Interviewer: The target is a YHS domain-containing (seleno)protein from an uncultured Ruegeria species, possibly just one domain of it: MFYTANGLAVSGYDAVTYFKIGTPMPGKPDISLMWKGAVWRFASEENRDRFERNPRAFAPQFGGYCAYAMVQGLLSSTDPRAWQIVDGKLYLTHSATIERVWKQNVSQNIREAEGHWPQVLYH

The starting binder is an antibody Fv, numbered sequentially along each chain: VH: EVQLVQSGRGLVRPGGSLRLSCAASGFTFSKYLMSWVRQGPGMGLEWVSTISRSGGRSYYVDSVKGRFTISRDNSKDTLFLHMTSLRAEDTAVYYCAKFTVDYLSRSFSASWGQGTLVTVSS VL: DIVMTQSPSTLSASVGDRVTITCRASQSDDGLDAWYQQKPGKAPKLLMYKGNILQTGVPSRFSGSGSGTEFTLTISSLQTDDFATYYCQKFLFTFYTFGPGTKVEIK

The predicted pose of the binder on its target:
């Protein structure tokens, strides 16, 4: 189950660009696909093809909910511009402020957040 | 009914130590974050500390880091604040608080203890 | 970090007056906001959250508006029970920031 804004995963940003070029980019409405109940948009046809071949390689951890809120066992929205890749995995956070706090203790934060995911969806 | 019942007042000299307690009832204590908030004489409210559900993660205002330790005993539904190296500016009424937030539905509730006066004086 | 201010810091008013208290945050982070009433010797009492969602038992003369960086508490016709100190709060996850307070005193 993915966090969506108006049905869009990652608020309509291209999940591949975080890995490919290290920057968040808005996806185009006409370059999209449906996966696991969400619409995923991409900046290029190439990126859509890459995602389609292996969606799990690019999908954000914790369903795209805020990784820092997940440390507390909470579900919260994310800002696609507040992101970090750690060991090949994409994490999104609520805001630039929360991104800074998340980065202070990343390994422990990931471990604790994993203890809540995905059970937090059923509370 | 949520109830938070705090320990009585404390009088301590500068440099001394004190441990506050807060007994919780009316909810499943282990499922909620818990906090301490203080209020100096004639002053506003200041958040002091928050502890995770399991007690594995704790957060503090900068002025108390290294001196105060928040803890919880989930088998006894009790929250604690262990204060050391106390200073005159730590004189305050200390409240335990339960802030319950759902950030997706954007709902909130707050429950407060009755407060414990801590006086740090020569 | 979110810095909170409140205005006015002290307000003198009479029964029946309309009073407005303003809280300003240094940044908008889509967290939650709340207002509390506190009387001497008592714990704070939550009045409302999310701008204008009143707690059970809070009279309808209390209202709120705004969000983000500026939000207000209004008492449409001040009653004797309303002389107290009012605090705003912003909170996001583990961050709980209170405004400095507004004391509403009898004129």
């Amino acid at each position: 189950m993915f966090y969506t804004a108006n049905g869009l995963a990652v608020s309509g940003y291209d999940a591949v660009t975080y890995f490919k070029i290290g920057t968040p980019m808005p996806g185009k409405p006409d370059i999209s696909l449906m996966w696991k109940g969400a619409v995923w948009r991409f900046a290029s046809e190439e990126n859509r093809d890459r995602f389609e071949r292996n969606p799990r390689a690019f999908a954000p951890q914790f369903g795209g909910y805020c990784a820092y809120a997940m440390v507390q066992g909470l579900l919260s929205s994310t800002d696609p511009r507040a992101w970090q890749i750690v060991d090949g995995k994409l994490y999104l956070t609520h805001s630039a402020t929360i991104e800074r706090v998340w980065k202070q203790n990343v390994s422990q934060n990931i471990r604790e957040a994993e203890g809540h995911w995905p059970q937090v969806l059923y509370h | 009914e949520v109830q938070l019942v705090q320990s009585g007042r404390g009088l301590v000299r500068p440099g001394g130590s004190l441990r506050l307690s807060c007994a919780a009832s009316g909810f499943t204590f282990s499922k909620y974050l818990m906090s301490w908030v203080r209020q100096g004489p004639g002053m506003g409210l200041e958040w002091v500390s928050t502890i995770s559900r399991s007690g594995g993660r704790s957060y503090y205002v900068d002025s108390v880091k290294g001196r105060f330790t928040i803890s919880r005993d989930n088998s006894k539904d009790t929250l604690f604040l262990h204060m050391t190296s106390l200073r005159a500016e730590d004189t305050a009424v200390y409240y335990c608080a339960k802030f319950t937030v759902d950030y997706l539905s954007r709902s909130f509730s707050a429950s407060w203890g009755q407060g414990t006066l801590v006086t740090v004086s020569s | 970090d979110i810095v909170m201010t409140q205005s006015p810091s002290t307000l003198s008013a009479s029964v029946g007056d309309r009073v407005t208290i303003t809280c300003r945050a240094s940044q908008s982070d889509d967290g939650l906001d709340a207002w509390y009433q506190q009387k001497p010797g008592k714990a704070p009492k939550l009045l409302m959250y999310k701008g204008n969602i009143l707690q059970t038992g809070v009279p309808s003369r209390f209202s709120g508006s705004g969000s983000g960086t500026e939000f207000t508490l209004t008492i449409s016709s001040l009653q004797t029970d309303d002389f107290a100190t009012y605090y705003c709060q912003k909170f996001l996850f583990t961050f709980y920031t209170f405004g400095p307070g507004t004391k509403v005193e009898i004129k």

Where does it sit?

Designer: On a mix of helices and loops. CDR-H2 meets the target around Q72 and E112, CDR-H3 lies along target L74 to S76, and CDR-L3 faces target Y68, H94 and I98. Every structure and outcome here is a computer prediction, with nothing measured. Each mutant is compared with the baseline, the best design so far.

Interviewer: What does VH R57K do?

Designer: This CDR-H2 arginine forms a salt bridge with target E112, hydrogen-bonds to N109 and rests against Q108. By the model, the mutant is about as likely to bind, so the baseline stays. Lysine only grazes Q108 and E112, which suggests the arginine's polar bonds are dispensable.

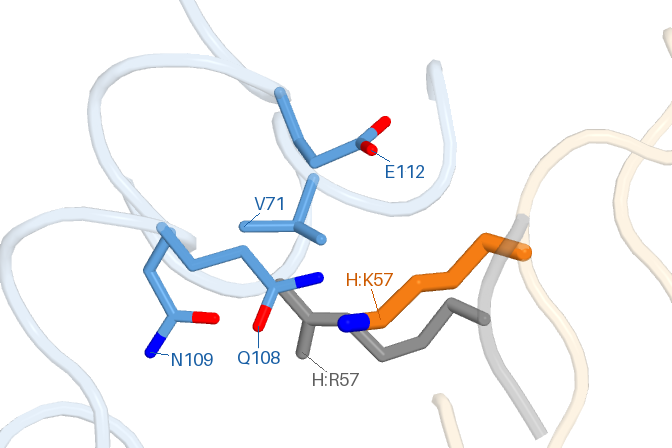
VH R57K near target Q108, N109 and E112, with the old side chain gray, the new one orange and target residues blue. Throughout, dashed lines are the polar contacts of just the one model drawn; the description keeps to bonds found in a majority of the models.

Interviewer: And next door, VH G56V?

Designer: The glycine has no lasting contact with the target. The predicted chance of binding hardly moves, and glycine stays. Valine brushes target E112 while VH R57 loses Q108, so the extra bulk seems to fit without adding much.

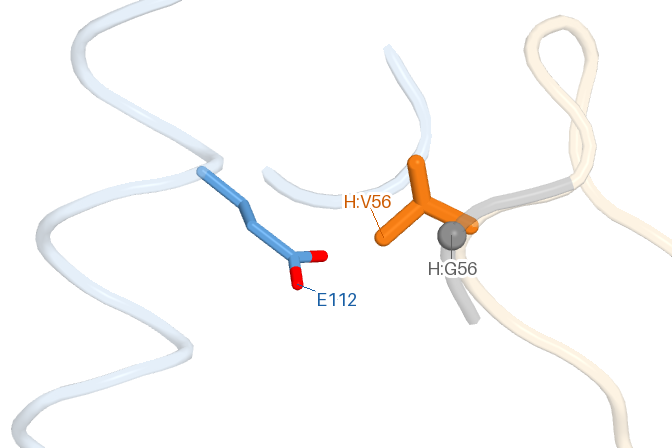
VH G56V beside target E112.

Interviewer: What about VH Y103E, in CDR-H3?

Designer: The tyrosine lies against target L74 and S76. The model finds binding about equally likely, so tyrosine remains. Glutamate hydrogen-bonds to target S76 and S77 and touches H94, and VH L104 gains S77. However, VL F93 and T94 lose target Y68, and VH R57 loses Q108. The gains and losses may cancel.

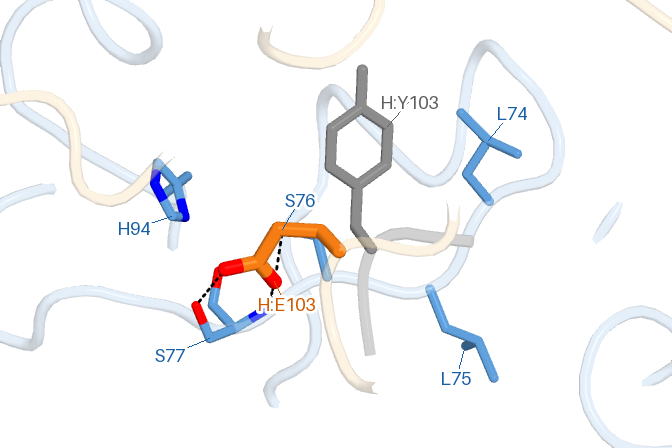
VH Y103E with target L74, S76, S77 and H94.

Interviewer: How does VH R53L fare?

Designer: This CDR-H2 arginine sits against target G73 and hydrogen-bonds to its backbone. The mutant is more likely to bind, by the model, and becomes the baseline. Leucine makes only glancing contact with target Q72 and H116, which doesn't explain the gain. Perhaps confining a long, charged side chain there costs more than its hydrogen bond repays.

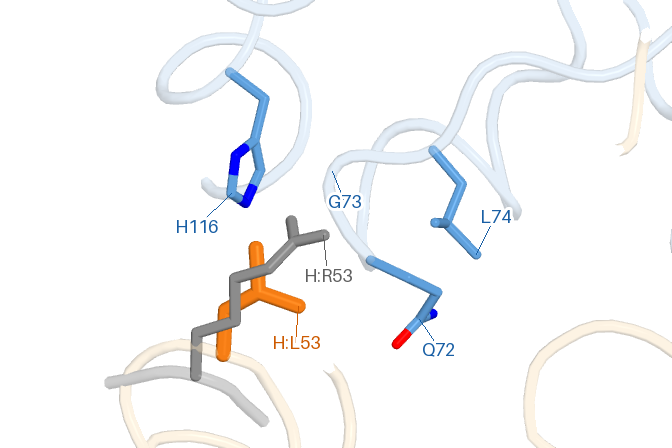
VH R53L near target Q72, G73 and H116.

Interviewer: Does VH R106F change anything?

Designer: That CDR-H3 arginine doesn't engage the target. Binding is predicted to be about as likely as before, and the mutation isn't kept. Phenylalanine also stays clear, and VH Y103 slips off target L74 at no evident cost.

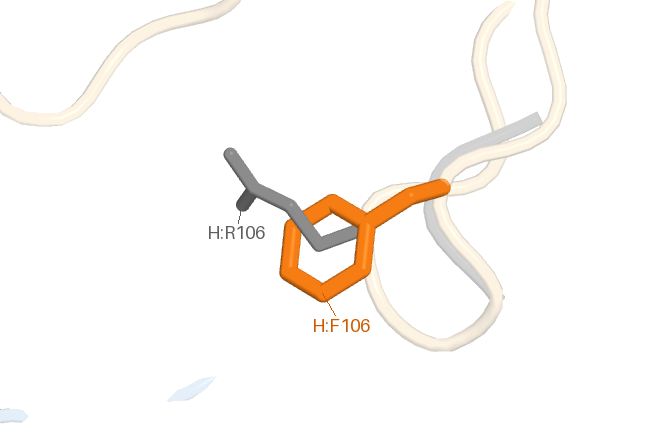
VH R106F, with no target residue close enough to draw.

Interviewer: What happens with VH Y103H?

Designer: The tyrosine again starts against target L74 and S76. With histidine, the model considers binding less likely, so the baseline holds. The smaller ring keeps S76 but loses L74, and it makes none of the hydrogen bonds that may have compensated with glutamate.

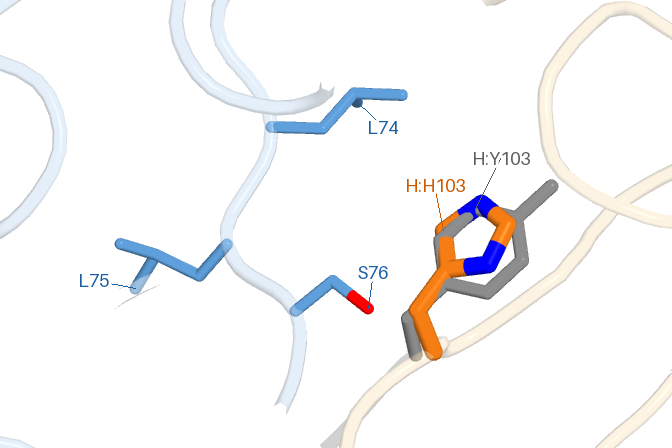
VH Y103H beside target L74, L75 and S76.

Interviewer: Over in CDR-L3, what about VL F93S?

Designer: The phenylalanine nestles among target C66, Y68, A69, S76, H94 and I98. This mutant is far less likely to bind, by the model, and is set aside. It settles into no reliable pose, so its contacts can't be described. A small polar side chain probably leaves this largely hydrophobic pocket unfilled.

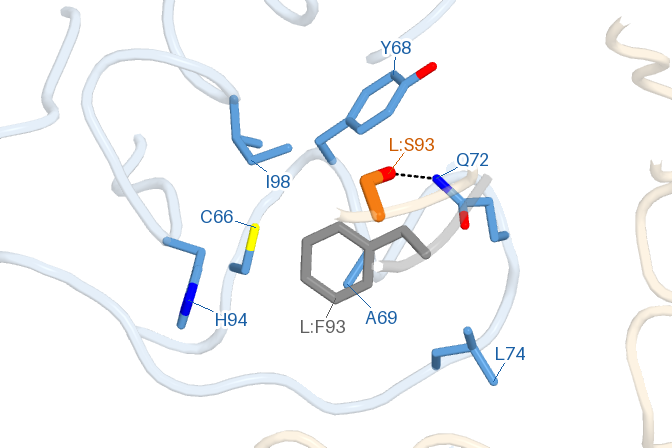
VL F93S amid target C66, Y68, A69, H94 and I98.

Interviewer: And VH K31R?

Designer: This CDR-H1 lysine holds no regular contact with the target. The modelled likelihood of binding stays about level, and lysine is retained. Arginine reaches the target's last residue, H123, and hydrogen-bonds to it. Chain ends are often mobile, which may be why this adds so little.

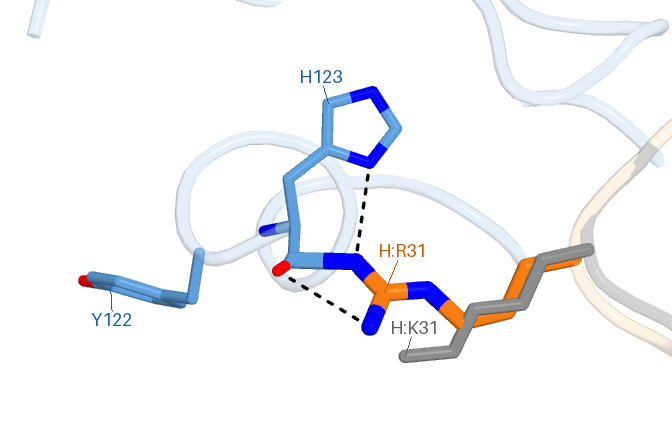
VH K31R near target Y122 and H123.

Interviewer: What does VL F95L do?

Designer: In the baseline, this CDR-L3 ring contacts target Y68, I98 and V101. Leucine makes binding less likely in the model, so phenylalanine stays. The new side chain only skims target T97, I98 and V101. It is still hydrophobic, but apparently lacks the reach and flat face to cover the patch.

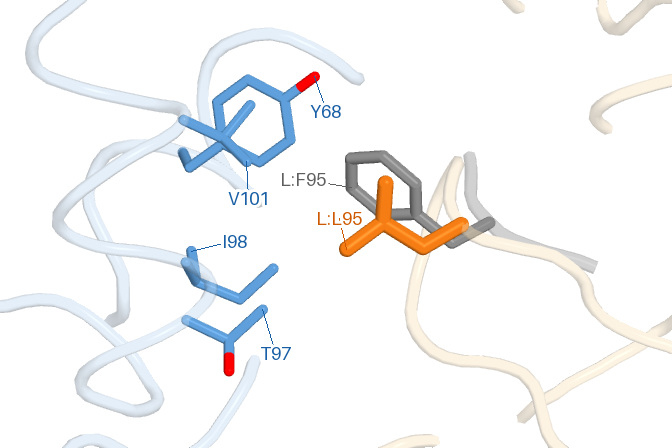
VL F95L with target Y68, T97, I98 and V101.

Interviewer: What about reversing a charge with VL D29K?

Designer: This CDR-L1 residue hydrogen-bonds through its backbone to target H94. The model rates the mutant about as likely to bind, leaving the baseline unchanged. Lysine drifts out of contact, while VL D30 gains a hydrogen bond to target S95. The loop seems to trade one bond for another.

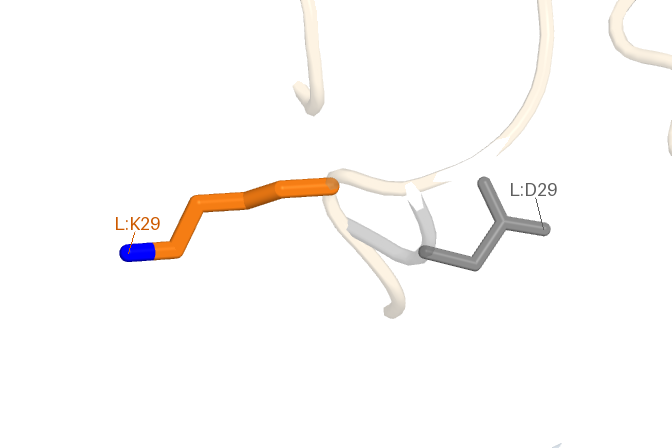
VL D29K, with no target residue within drawing range.

Interviewer: How about VH R57H?

Designer: The arginine has its salt bridge to target E112 and hydrogen bond to N109. Binding becomes far less likely, by the model, and arginine stays. Histidine touches target V71, Q108 and E112, while VH L33 gains Q72 and VH S54 hydrogen-bonds to E112. Those contacts don't explain the drop. Lysine also lost the arginine's bonds, so the short, rigid ring may be the problem.

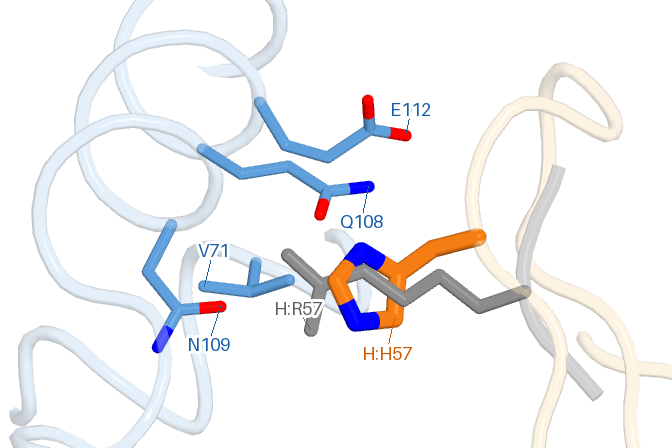
VH R57H near target V71, Q108, N109 and E112.

Interviewer: And VH Y103F?

Designer: That removes just the hydroxyl from the tyrosine lying against target L74 and S76. The prediction is that it's less likely to bind, so it isn't adopted. Phenylalanine retains only S76, and VL F93 loses target Y68. Tyrosine and glutamate both end in oxygen, so a well-placed polar tip may matter, although the tyrosine shows no steady hydrogen bond.

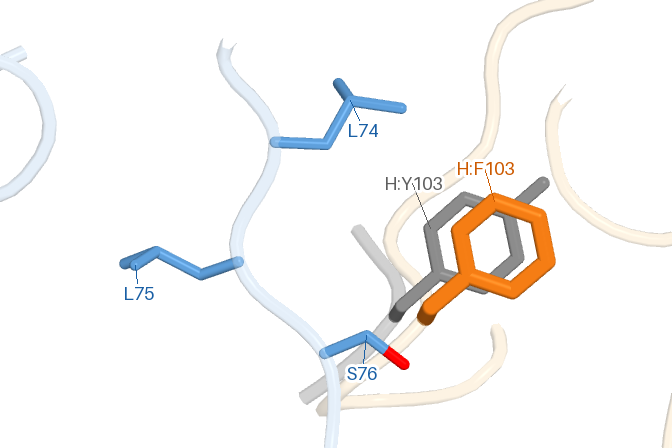
VH Y103F beside target L74, L75 and S76.

Interviewer: What comes of VL T94V?

Designer: This CDR-L3 threonine hydrogen-bonds to target Y68 and leans on Q72. The model makes the mutant more likely to bind, so it joins VH R53L in the baseline. Valine keeps Q72 but gives up the hydrogen bond, and VL F93 loses Y68. The two side chains are similar in shape, so a methyl may suit this spot better than a hydroxyl that must shed water.

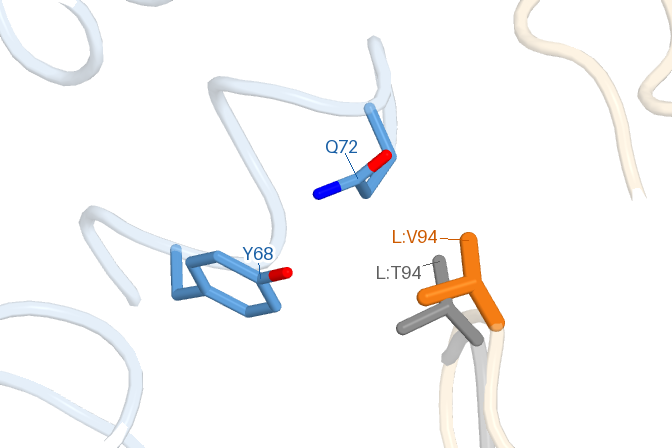
VL T94V with target Y68 and Q72.

Interviewer: What about VL F93I?

Designer: The ring now contacts target C66, A69, S76, H94 and I98. By the model, isoleucine leaves the antibody less likely to bind, and it isn't kept. It reaches only A69 and I98. VL Q27 and L92 pick up target T97, but VL F95 loses Y68 and VH Y103 loses L74. Isoleucine seems to fill part of the pocket, which would explain a milder drop than with serine.

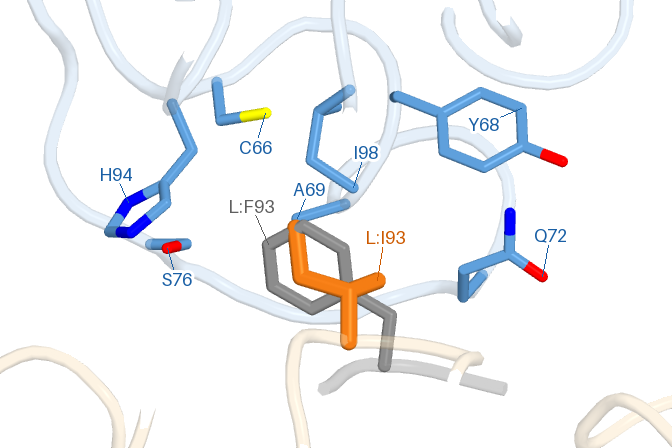
VL F93I amid target C66, A69, S76, H94 and I98.

Interviewer: And VH R57M?

Designer: Here the arginine touches target V71 as well as bonding to N109 and E112. Its replacement is about as likely to bind, the model says, so the baseline stands. Methionine lies along V71, Q108 and E112. VH L33, L53 and G56 gain contacts, while VH L104 and VL D30 lose some. Since lysine and methionine are tolerated and histidine isn't, length and flexibility appear to matter more than charge.

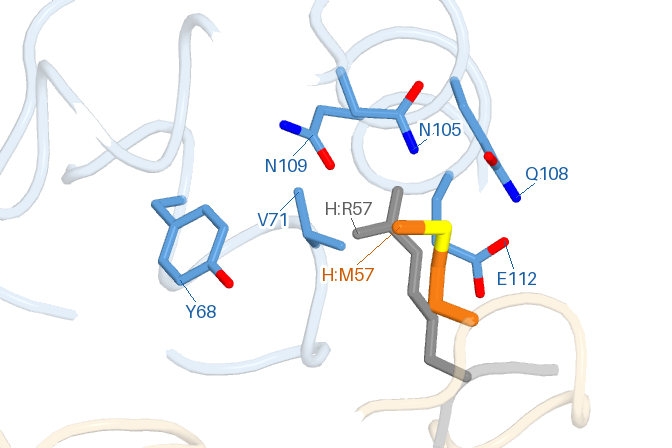
VH R57M near target V71, Q108, N109 and E112.

Interviewer: What does VL Y96S do?

Designer: This CDR-L3 tyrosine makes no persistent contact with the target. The mutant comes out less likely to bind in the model, so tyrosine is retained. Serine makes no contact either, and VH Y103 loses target L74, a loss that was harmless with VH R106F. The contacts leave this unexplained, though the ring may support the surrounding loops.

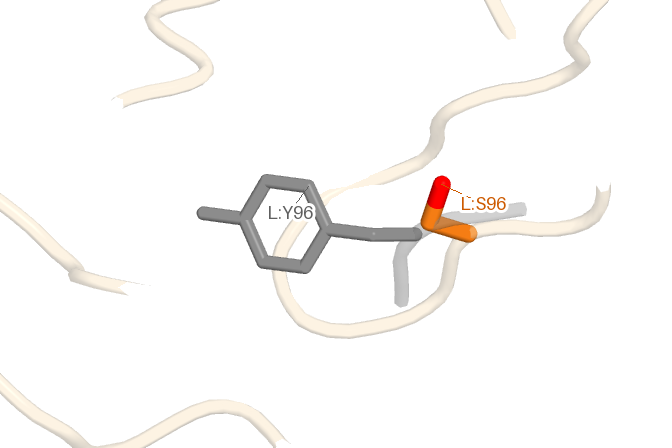
VL Y96S, with no target residue near enough to show.

Interviewer: And VH L104S?

Designer: This CDR-H3 leucine fits against target Y3, Y65, L75 and S76. Serine makes binding far less likely, by the model, and leucine stays. Only a faint contact with L75 survives, probably because serine is too small and polar to cover that hydrophobic surface.

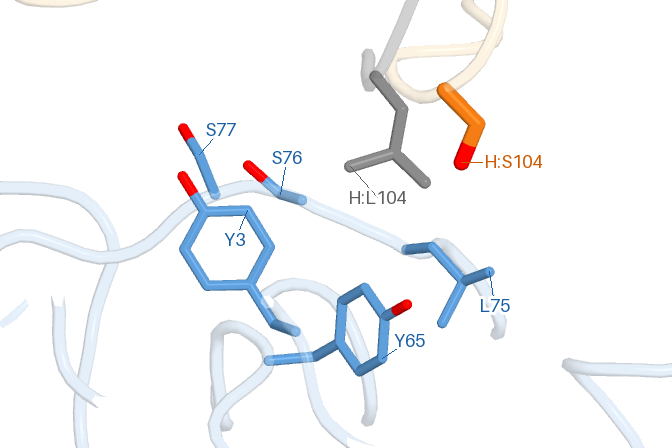
VH L104S with target Y3, Y65, L75 and S76.

Interviewer: Which design is best overall?

Designer: The one carrying VH R53L + VL T94V. By the model, it is far more likely to bind than the start, though its interface is predicted with only moderate confidence: VH: EVQLVQSGRGLVRPGGSLRLSCAASGFTFSKYLMSWVRQGPGMGLEWVSTISLSGGRSYYVDSVKGRFTISRDNSKDTLFLHMTSLRAEDTAVYYCAKFTVDYLSRSFSASWGQGTLVTVSS VL: DIVMTQSPSTLSASVGDRVTITCRASQSDDGLDAWYQQKPGKAPKLLMYKGNILQTGVPSRFSGSGSGTEFTLTISSLQTDDFATYYCQKFLFVFYTFGPGTKVEIK

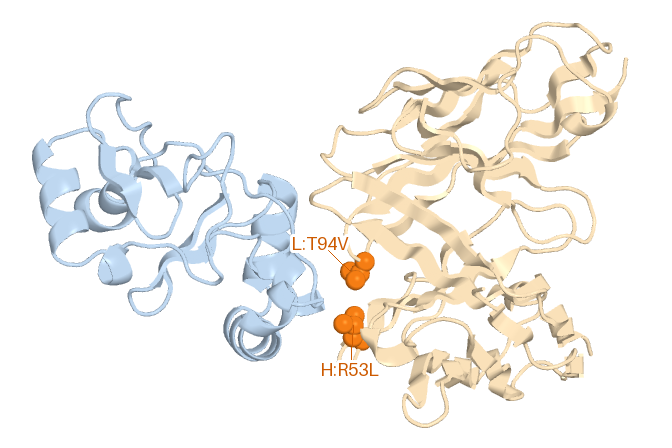
The whole final complex, target pale blue and binder pale orange, with VH R53L + VL T94V as orange spheres.

Interviewer: So what does this target want from a binder?

Designer: The predictions favor well-filled hydrophobic patches. They want an aromatic ring at VL 93, among target C66, A69, H94 and I98, and another at VL 95, against target Y68 and V101. They also want leucine-like bulk at VH 104, against target Y3, Y65 and L75.

Near target Q72, they prefer leucine to arginine at VH 53 and valine to threonine at VL 94, even at the cost of hydrogen bonds. VH 57 suits a long, flexible side chain beside target E112, charged or not. VH 103 accepts tyrosine or glutamate near target S76, and VL Y96 is worth keeping despite its lack of contact.

They disfavor shrinking VL F93, VL F95 or VH L104, as well as histidine at VH 57 and histidine or phenylalanine at VH 103. An extra hydrogen bond at the rim is no assurance of better predicted binding.